Q: The target is glycyl-tRNA synthetase from the Parcubacteria group, possibly a single domain: MVWLIARLSISIIISDRSVLVALLEAYQEEDNRIVLKLPARIAPYKAAVFPLLKNKPELVAKAREIYSQLTANSLGPIAWDDRGNIGKRYFAQDEIGTPSCVTVDFDTLEKDTVTVRDRDTMKQETVAISELADFIKKRL

The starting nanobody, numbered sequentially along its chain, is: QVQLQESGGGLVQAGGSLRLSCAASGNDGYPEFMGWYRQAPGKEREFVAGIVESYTYYADSVKGRFTISRDNAKNTVYLQMNSLKPEDTAVYYCAADIEDSDDTYWGQGTQVTVSS

A model of the two together, with the target as the first chain:
């Protein structure tokens, strides 16, 4: 609990007791992860964008395009992460309360679709790039 | 340093099958990606198939005909190529990304030739 509050304070200012209570209520230890199930309004990042692999320039370039599109859509702060395997990146975002993780993979290059992982359910959906900003916005 | 050794290429008639293998050696890390690319004469190298964890990916041109698989204990990836077409003629390259490495590792390539 205390370490999560310290981590989150790097990302937001914790001077309001109502924010502290929200953080404590959102904190959950599950069998395979620690997750911060924050209301989207107070989450430091509203979504994260991942290229599946950092060493594939075509995936990175496509992911940067999508990152820019989401940032331009006034959704709030968007995280970028290209380090480590994809599963570890999902869990890292869970720990700071990011509601949605967007993964750009080889199907993205062929079909203009991404996967969007929901923080709370850990389930993934395939979403067309053209619909992505609205998809995320409806879940904030 | 990781070394990748392809095998299984050759000459085959259209409609035939080949199975490519690629063994990774000399690495201390987990191969977070292993896959196959191909390059036909006068064309750019193109993605064919890849595997990340339990997820597999295929170029549309090979989907349904090619199957990628991996033996994690042997750090070996396989490409089963069925219903081969002359358009599949190319040098096939194995590729691997190792966890915490900034580089993609490539094999020397194996020639696949599909005669009509």
């Amino acid at each position: 609990m205390v370490w999560l509050i310290a981590r989150l304070s790097i990302s937001i200012i914790i001077s309001d007791r109502s924010v502290l209570v929200a953080l404590l209520e959102a904190y959950q230890e599950e069998d395979n992860r620690i997750v911060l199930k924050l209301p989207a309004r107070i989450a430091p990042y509203k979504a994260a964008v991942f290229p599946l692999l950092k060493n594939k320039p075509e995936l990175v370039a496509k992911a940067r395009e999508i990152y820019s599109q989401l940032t331009a859509n006034s959704l709030g702060p968007i995280a970028w992460d290209d380090r480590g395997n994809i599963g570890k990146r999902y869990f890292a975002q869970d720990e700071i309360g990011t509601p949605s993780c967007v993964t750009v993979d080889f199907d993205t290059l062929e079909k203009d679709t991404v996967t969007v992982r929901d923080r709370d359910t850990m389930k993934q959906e395939t979403v067309a790039i053209s619909e992505l900003a609205d998809f995320i916005k409806k879940r904030l | 340093q990781v070394q990748l050794q392809e095998s299984g290429g050759g000459l085959v008639q259209a409609g035939g099958s080949l199975r490519l293998s690629c063994a990774a050696s000399g690495n201390d890390g987990y191969p977070e990606f292993m896959g196959w690319y191909r390059q036909a004469p006068g064309k750019e190298r193109e993605f064919v198939a890849g595997i990340v964890e339990s997820y597999t990916y295929y170029a549309d041109s090979v989907k349904g005909r090619f199957t990628i698989s991996r033996d994690n204990a042997k750090n070996t990836v396989y490409l089963q190529m069925n219903s081969l077409k002359p358009e599949d003629t190319a040098v096939y390259y194995c590729a691997a990304d190792i966890e915490d490495s900034d580089d993609t590792y490539w094999g020397q390539g194996t020639q696949v030739t599909v005669s009509s």

A: All structures and outcomes here are computed by structure prediction, not measured.

Q: In CDR3, Thr104 hydrogen-bonds to target Lys56. Would Thr104Ile give me a better binder?

A: No, a worse one is predicted, so the baseline stays. Isoleucine rests against target Asn55 but has no hydroxyl for the lysine, which probably explains the loss.

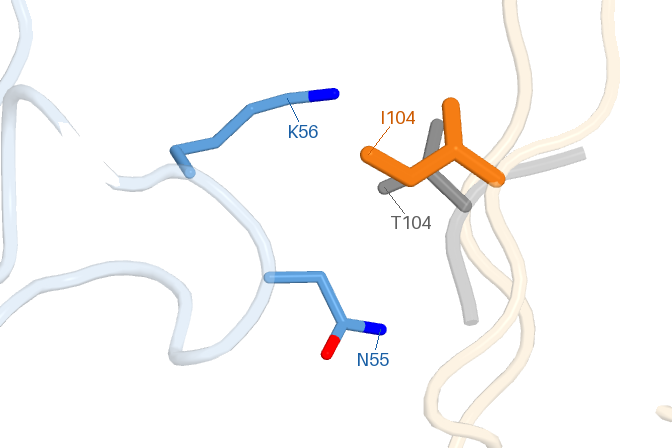
Thr104Ile beside target Asn55 and Lys56, with the old side chain gray, the new one orange and target residues blue. Only one of the repeated predictions is pictured each time, with dashes for its possible hydrogen bonds; a bond that most other predictions lack is treated as absent in the text.

Q: Tyr55 in CDR2 grazes target Gln124. Does Tyr55Arg retain less affinity than the baseline?

A: No, it is predicted to hold more, and becomes the baseline. Arginine hydrogen-bonds to Gln124, its long polar side chain apparently making better use of a marginal contact.

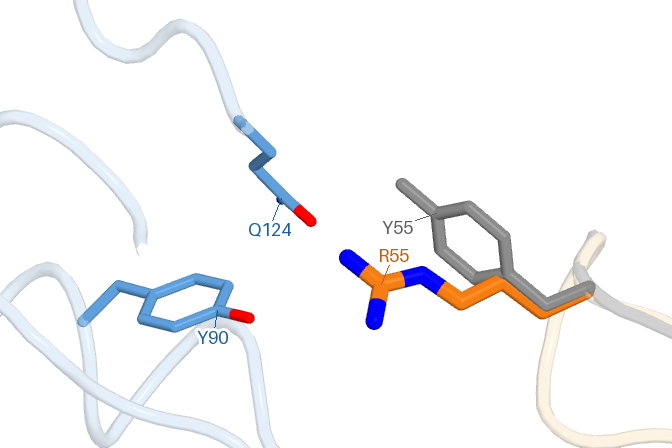
Tyr55Arg with target Tyr90 and Gln124.

Q: Do Glu32Tyr, Tyr57Arg and Ser101Tyr together gain or lose affinity? Glu32 in CDR1 touches target Leu53, Tyr57 in CDR2 lies against target Leu52, Asp105, Phe106 and Asp107, and Ser101 in CDR3 makes a backbone hydrogen bond to target Asn55.

A: They lose a great deal in the prediction and are dropped. Tyr32 adds contact with target Asn85. Arg57 forms a salt bridge with Asp105 but leaves Leu52 and Asp107, and Tyr101 loses the backbone bond. The new charge pair may not repay these losses, though no single replacement can be blamed.

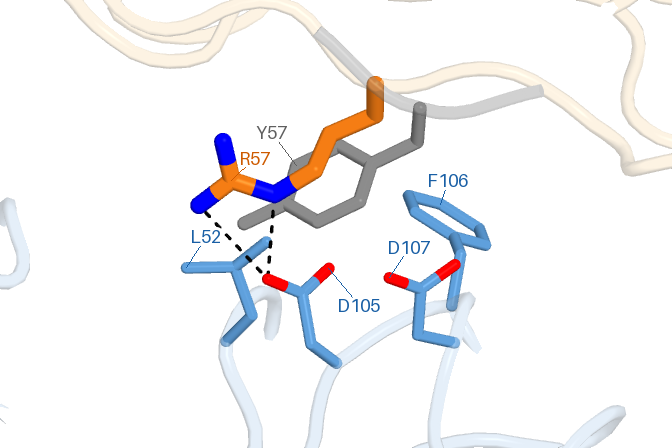
Tyr57Arg with target Leu52, Asp105, Phe106 and Asp107.

Q: Ala59 in CDR2 brushes target Glu110, and Asp103 in CDR3 has a backbone hydrogen bond to target Asn55. If the baseline acquires Ala59Arg and Asp103Tyr, which way does binding move?

A: Upward, the prediction says, and both are kept. Their own contacts hardly change. Elsewhere, binder Asp60 gains a salt bridge with target Lys111, and binder Glu99 a hydrogen bond to target Asn85. The benefit may be indirect and belongs to the pair.

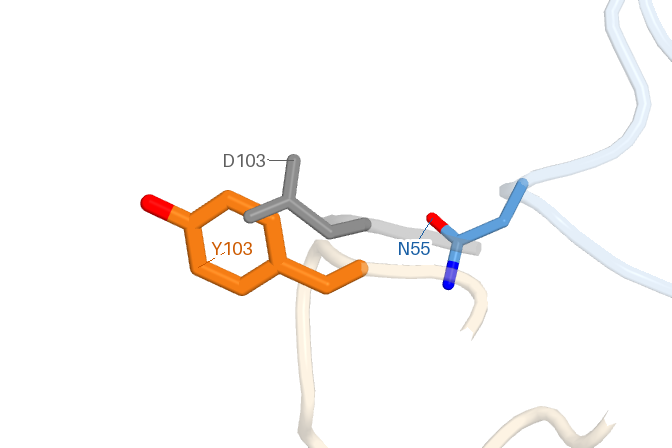
Asp103Tyr with target Asn55.

Q: With Glu32Asp, shortening the acid that touches target Leu53, would the binder hold more firmly?

A: No, about as firmly as before in the model, so the baseline stands. Aspartate contacts target Asn85 instead, apparently an even trade.

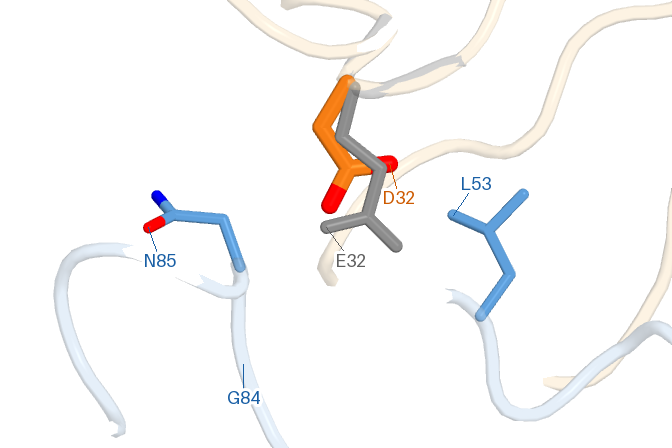
Glu32Asp with target Leu53, Gly84 and Asn85.

Q: Arg59 only skims target Glu110, while Asp97 in CDR3 forms a salt bridge with target Lys56. Any binding benefit from Arg59Leu with Asp97Gly?

A: None; the pair is a predicted liability and is discarded. Leu59 still skims Glu110, while Gly97 only grazes target Asn55. The missing salt bridge is a plausible cause, though two things change at once.

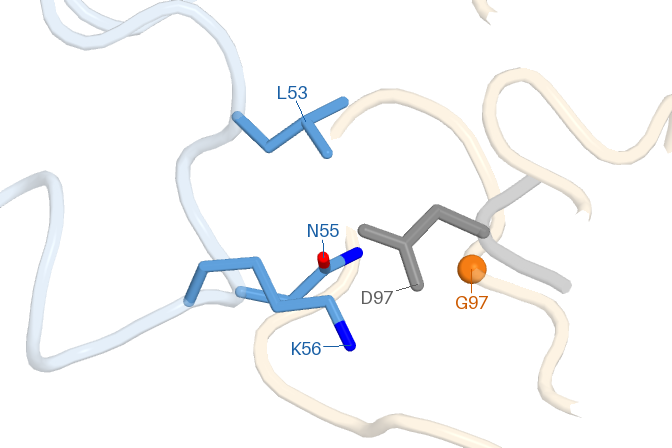
Asp97Gly with target Leu53, Asn55 and Lys56.

Q: Would Asp97Ala alone, replacing that partner of target Lys56, give me a better binder?

A: No, a worse one is expected, and Asp97 stays. Alanine scarcely reaches target Asn55. Binder Tyr37, in the framework, now hydrogen-bonds to Lys56, but a neutral partner seems a poor substitute for a negative charge.

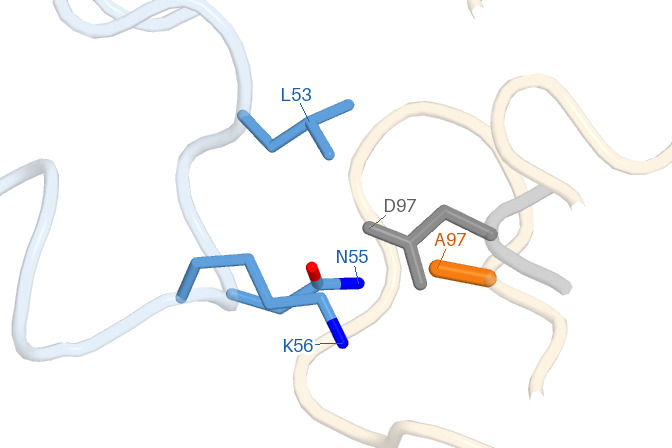
Asp97Ala with target Leu53, Asn55 and Lys56.

Q: Phe33 in CDR1 nestles against target Leu53, Lys56 and Phe106. Does Phe33Tyr retain less affinity?

A: Yes, less is predicted, so it is set aside. Tyrosine touches the same residues, but binder Tyr37 loses its packing on Lys56, and binder Asp60 its salt bridge with target Lys111. The added hydroxyl may fit poorly in this largely nonpolar spot.

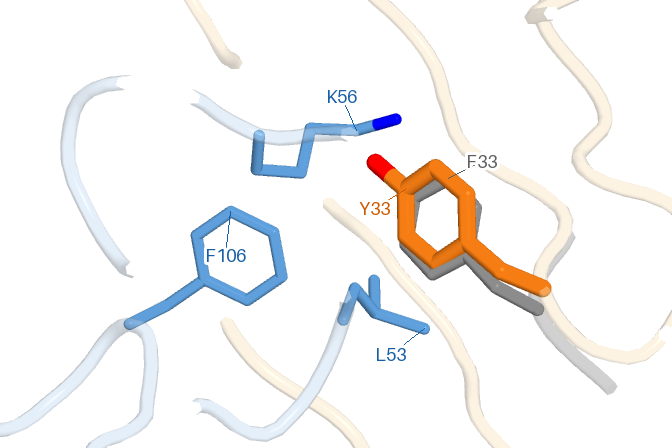
Phe33Tyr with target Leu53, Lys56 and Phe106.

Q: Does Phe33Tyr gain or lose when joined by Tyr103Trp, at the residue whose backbone bonds to target Asn55?

A: It loses predicted affinity against the baseline, and neither is kept. Both positions keep their contacts, but binder Tyr37 again loses its packing on target Lys56. Tryptophan does not offset the apparent cost of the hydroxyl.

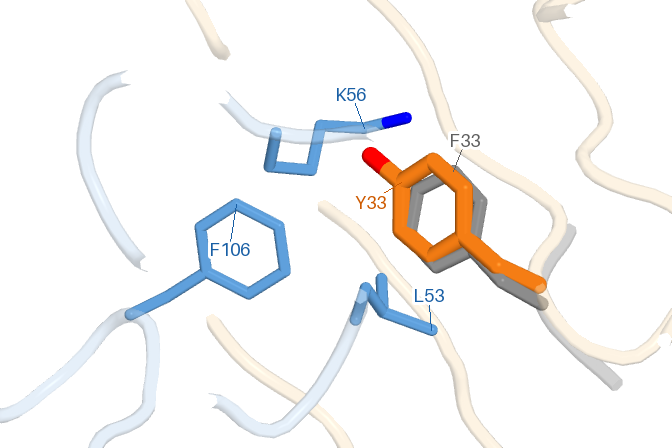
Phe33Tyr with target Leu53, Lys56 and Phe106.

Q: Glu32 touches target Leu53. In CDR2, Glu53 brushes target Asn85, Ile86 and Gly87, and Thr56 has no stable contact. Where would Glu32Asp, Glu53Asp and Thr56Glu move binding?

A: Upward in the prediction, making this the baseline. Both aspartates hydrogen-bond to Asn85, while Glu56 finds no lasting partner. The shorter acids may be better placed for the asparagine's amide. Glu32Asp alone was neutral, so the gain seems to need at least one of the others.

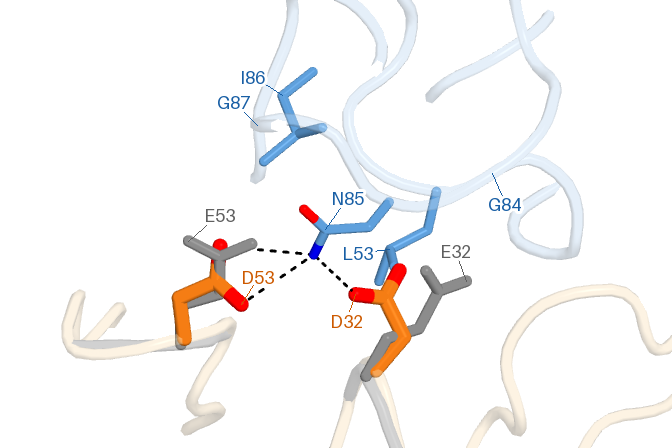
Glu32Asp and Glu53Asp with target Leu53, Gly84, Asn85, Ile86 and Gly87.

Q: Tyr57 covers target Leu52, Asp105 and Phe106. Glu99 in CDR3 lies against target Gly84 and Asn85, bonds to the latter's backbone and forms a salt bridge with target Lys88. Would Tyr57Val with Glu99Thr hold more firmly?

A: No, far less firmly in the model, and both are rejected. Valine misses Leu52, threonine keeps only Gly84, and binder Phe33 loses target Lys56 and Phe106. The smaller side chains probably sacrifice both packing and charge pairing.

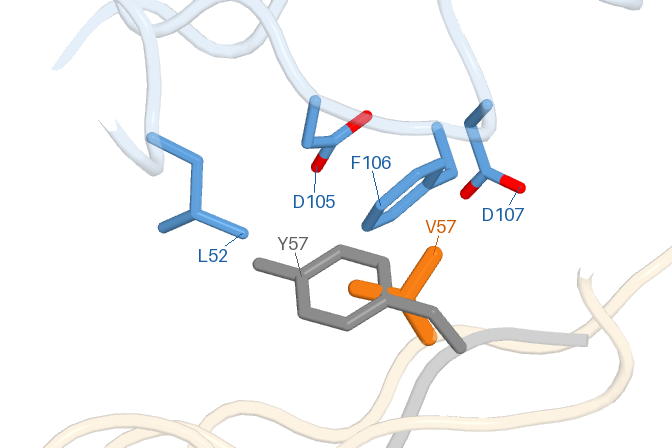
Tyr57Val with target Leu52, Asp105, Phe106 and Asp107.

Q: Phe33 meets target Leu53, Lys56 and Phe106, Val52 in CDR2 meets target Leu52 and Leu53, and Asp102 in CDR3 pairs with target Lys54. Any benefit from Phe33Leu, Val52Thr and Asp102Arg?

A: None; they are a large predicted liability, and the baseline stands. Leu33 loses Lys56, the more polar Thr52 makes no consistent contact, and Arg102 forfeits the salt bridge by reversing the charge. Each could contribute.

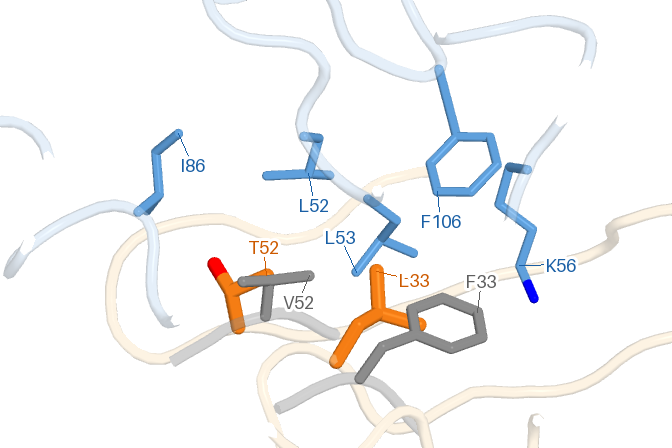
Phe33Leu and Val52Thr with target Leu52, Leu53, Lys56, Ile86 and Phe106.

Q: Would Asp97Ile, at the salt bridge with target Lys56, give me a better binder?

A: No, a far worse one is predicted, so Asp97 remains. Isoleucine leans on target Asn55, and binder Phe33 and Thr104 also lose their contacts with Lys56. As with glycine and alanine the charge is gone, and the branched bulk may disturb the neighbors too.

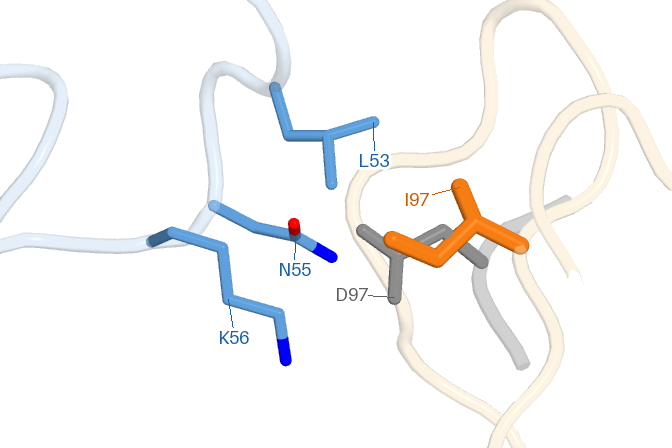
Asp97Ile with target Leu53, Asn55 and Lys56.

Q: Asp97, Glu99 and Asp102 pair with target Lys56, Lys88 and Lys54, respectively. Does a variant with Asp97Asn, Glu99Asn and Asp102Leu retain less affinity?

A: Yes, far less by prediction, and it is dropped. Asn97 hydrogen-bonds to target Asn55 and Lys56, Asn99 keeps only target Gly84, and Leu102 grazes Asn55. All three salt bridges vanish, and neutral contacts apparently cannot make up for them.

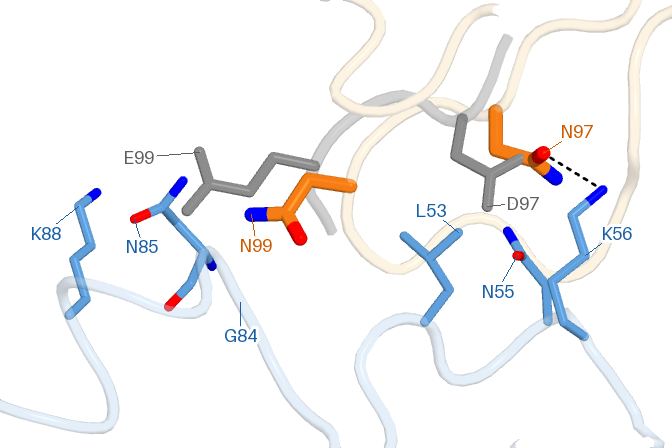
Glu99Asn and Asp97Asn with target Leu53, Asn55, Lys56, Gly84, Asn85 and Lys88.

Q: Glu99 engages target Gly84, Asn85 and Lys88, neighboring Asp100 brushes target Lys54 and Gly84, and Thr104 bonds to target Lys56. Do Glu99Gln, Asp100Tyr and Thr104Trp gain or lose affinity?

A: They lose heavily in the prediction and are not kept. Gln99 only skims Gly84, and Tyr100 has no settled contact. Trp104 spreads over target Leu53, Asn55 and Lys56 without the hydrogen bond. Added bulk seems not to repay the lost polar contacts, though the three effects cannot be separated.

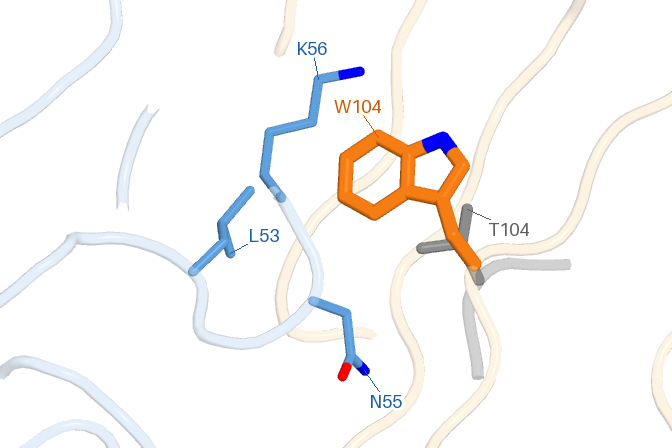
Thr104Trp with target Leu53, Asn55 and Lys56.

Q: Which design is best overall?

A: The one carrying Glu32Asp, Glu53Asp, Tyr55Arg, Thr56Glu, Ala59Arg and Asp103Tyr, with a confidently modelled interface and far better predicted binding than the start: QVQLQESGGGLVQAGGSLRLSCAASGNDGYPDFMGWYRQAPGKEREFVAGIVDSREYYRDSVKGRFTISRDNAKNTVYLQMNSLKPEDTAVYYCAADIEDSDYTYWGQGTQVTVSS

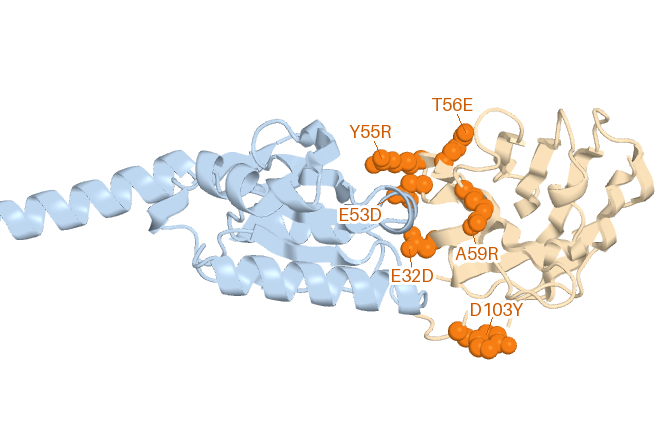
The final complex, with the target pale blue, the binder pale orange and side chains that differ from the start as orange spheres.

Q: What does this target want from a binder?

A: The predictions favor CDR3 acids facing the target's lysines: Asp97 for Lys56, Glu99 for Lys88 and Asp102 for Lys54. Asp97 has the clearest support, since the other two change only in groups. Binder Thr104 adds a hydroxyl for target Lys56.

They also favor nonpolar packing by binder Phe33, Val52 and Tyr57 across target Leu52, Leu53 and Phe106, and short acids at binder positions 32 and 53 beside target Asn85. Arginine at binder position 55 helps when introduced, although its bond to target Gln124 is not evident in the final model.

They disfavor removing those CDR3 charges, adding a hydroxyl to Phe33 or making Thr104 hydrophobic. Combinations that replace Tyr57 or Val52 also fare poorly.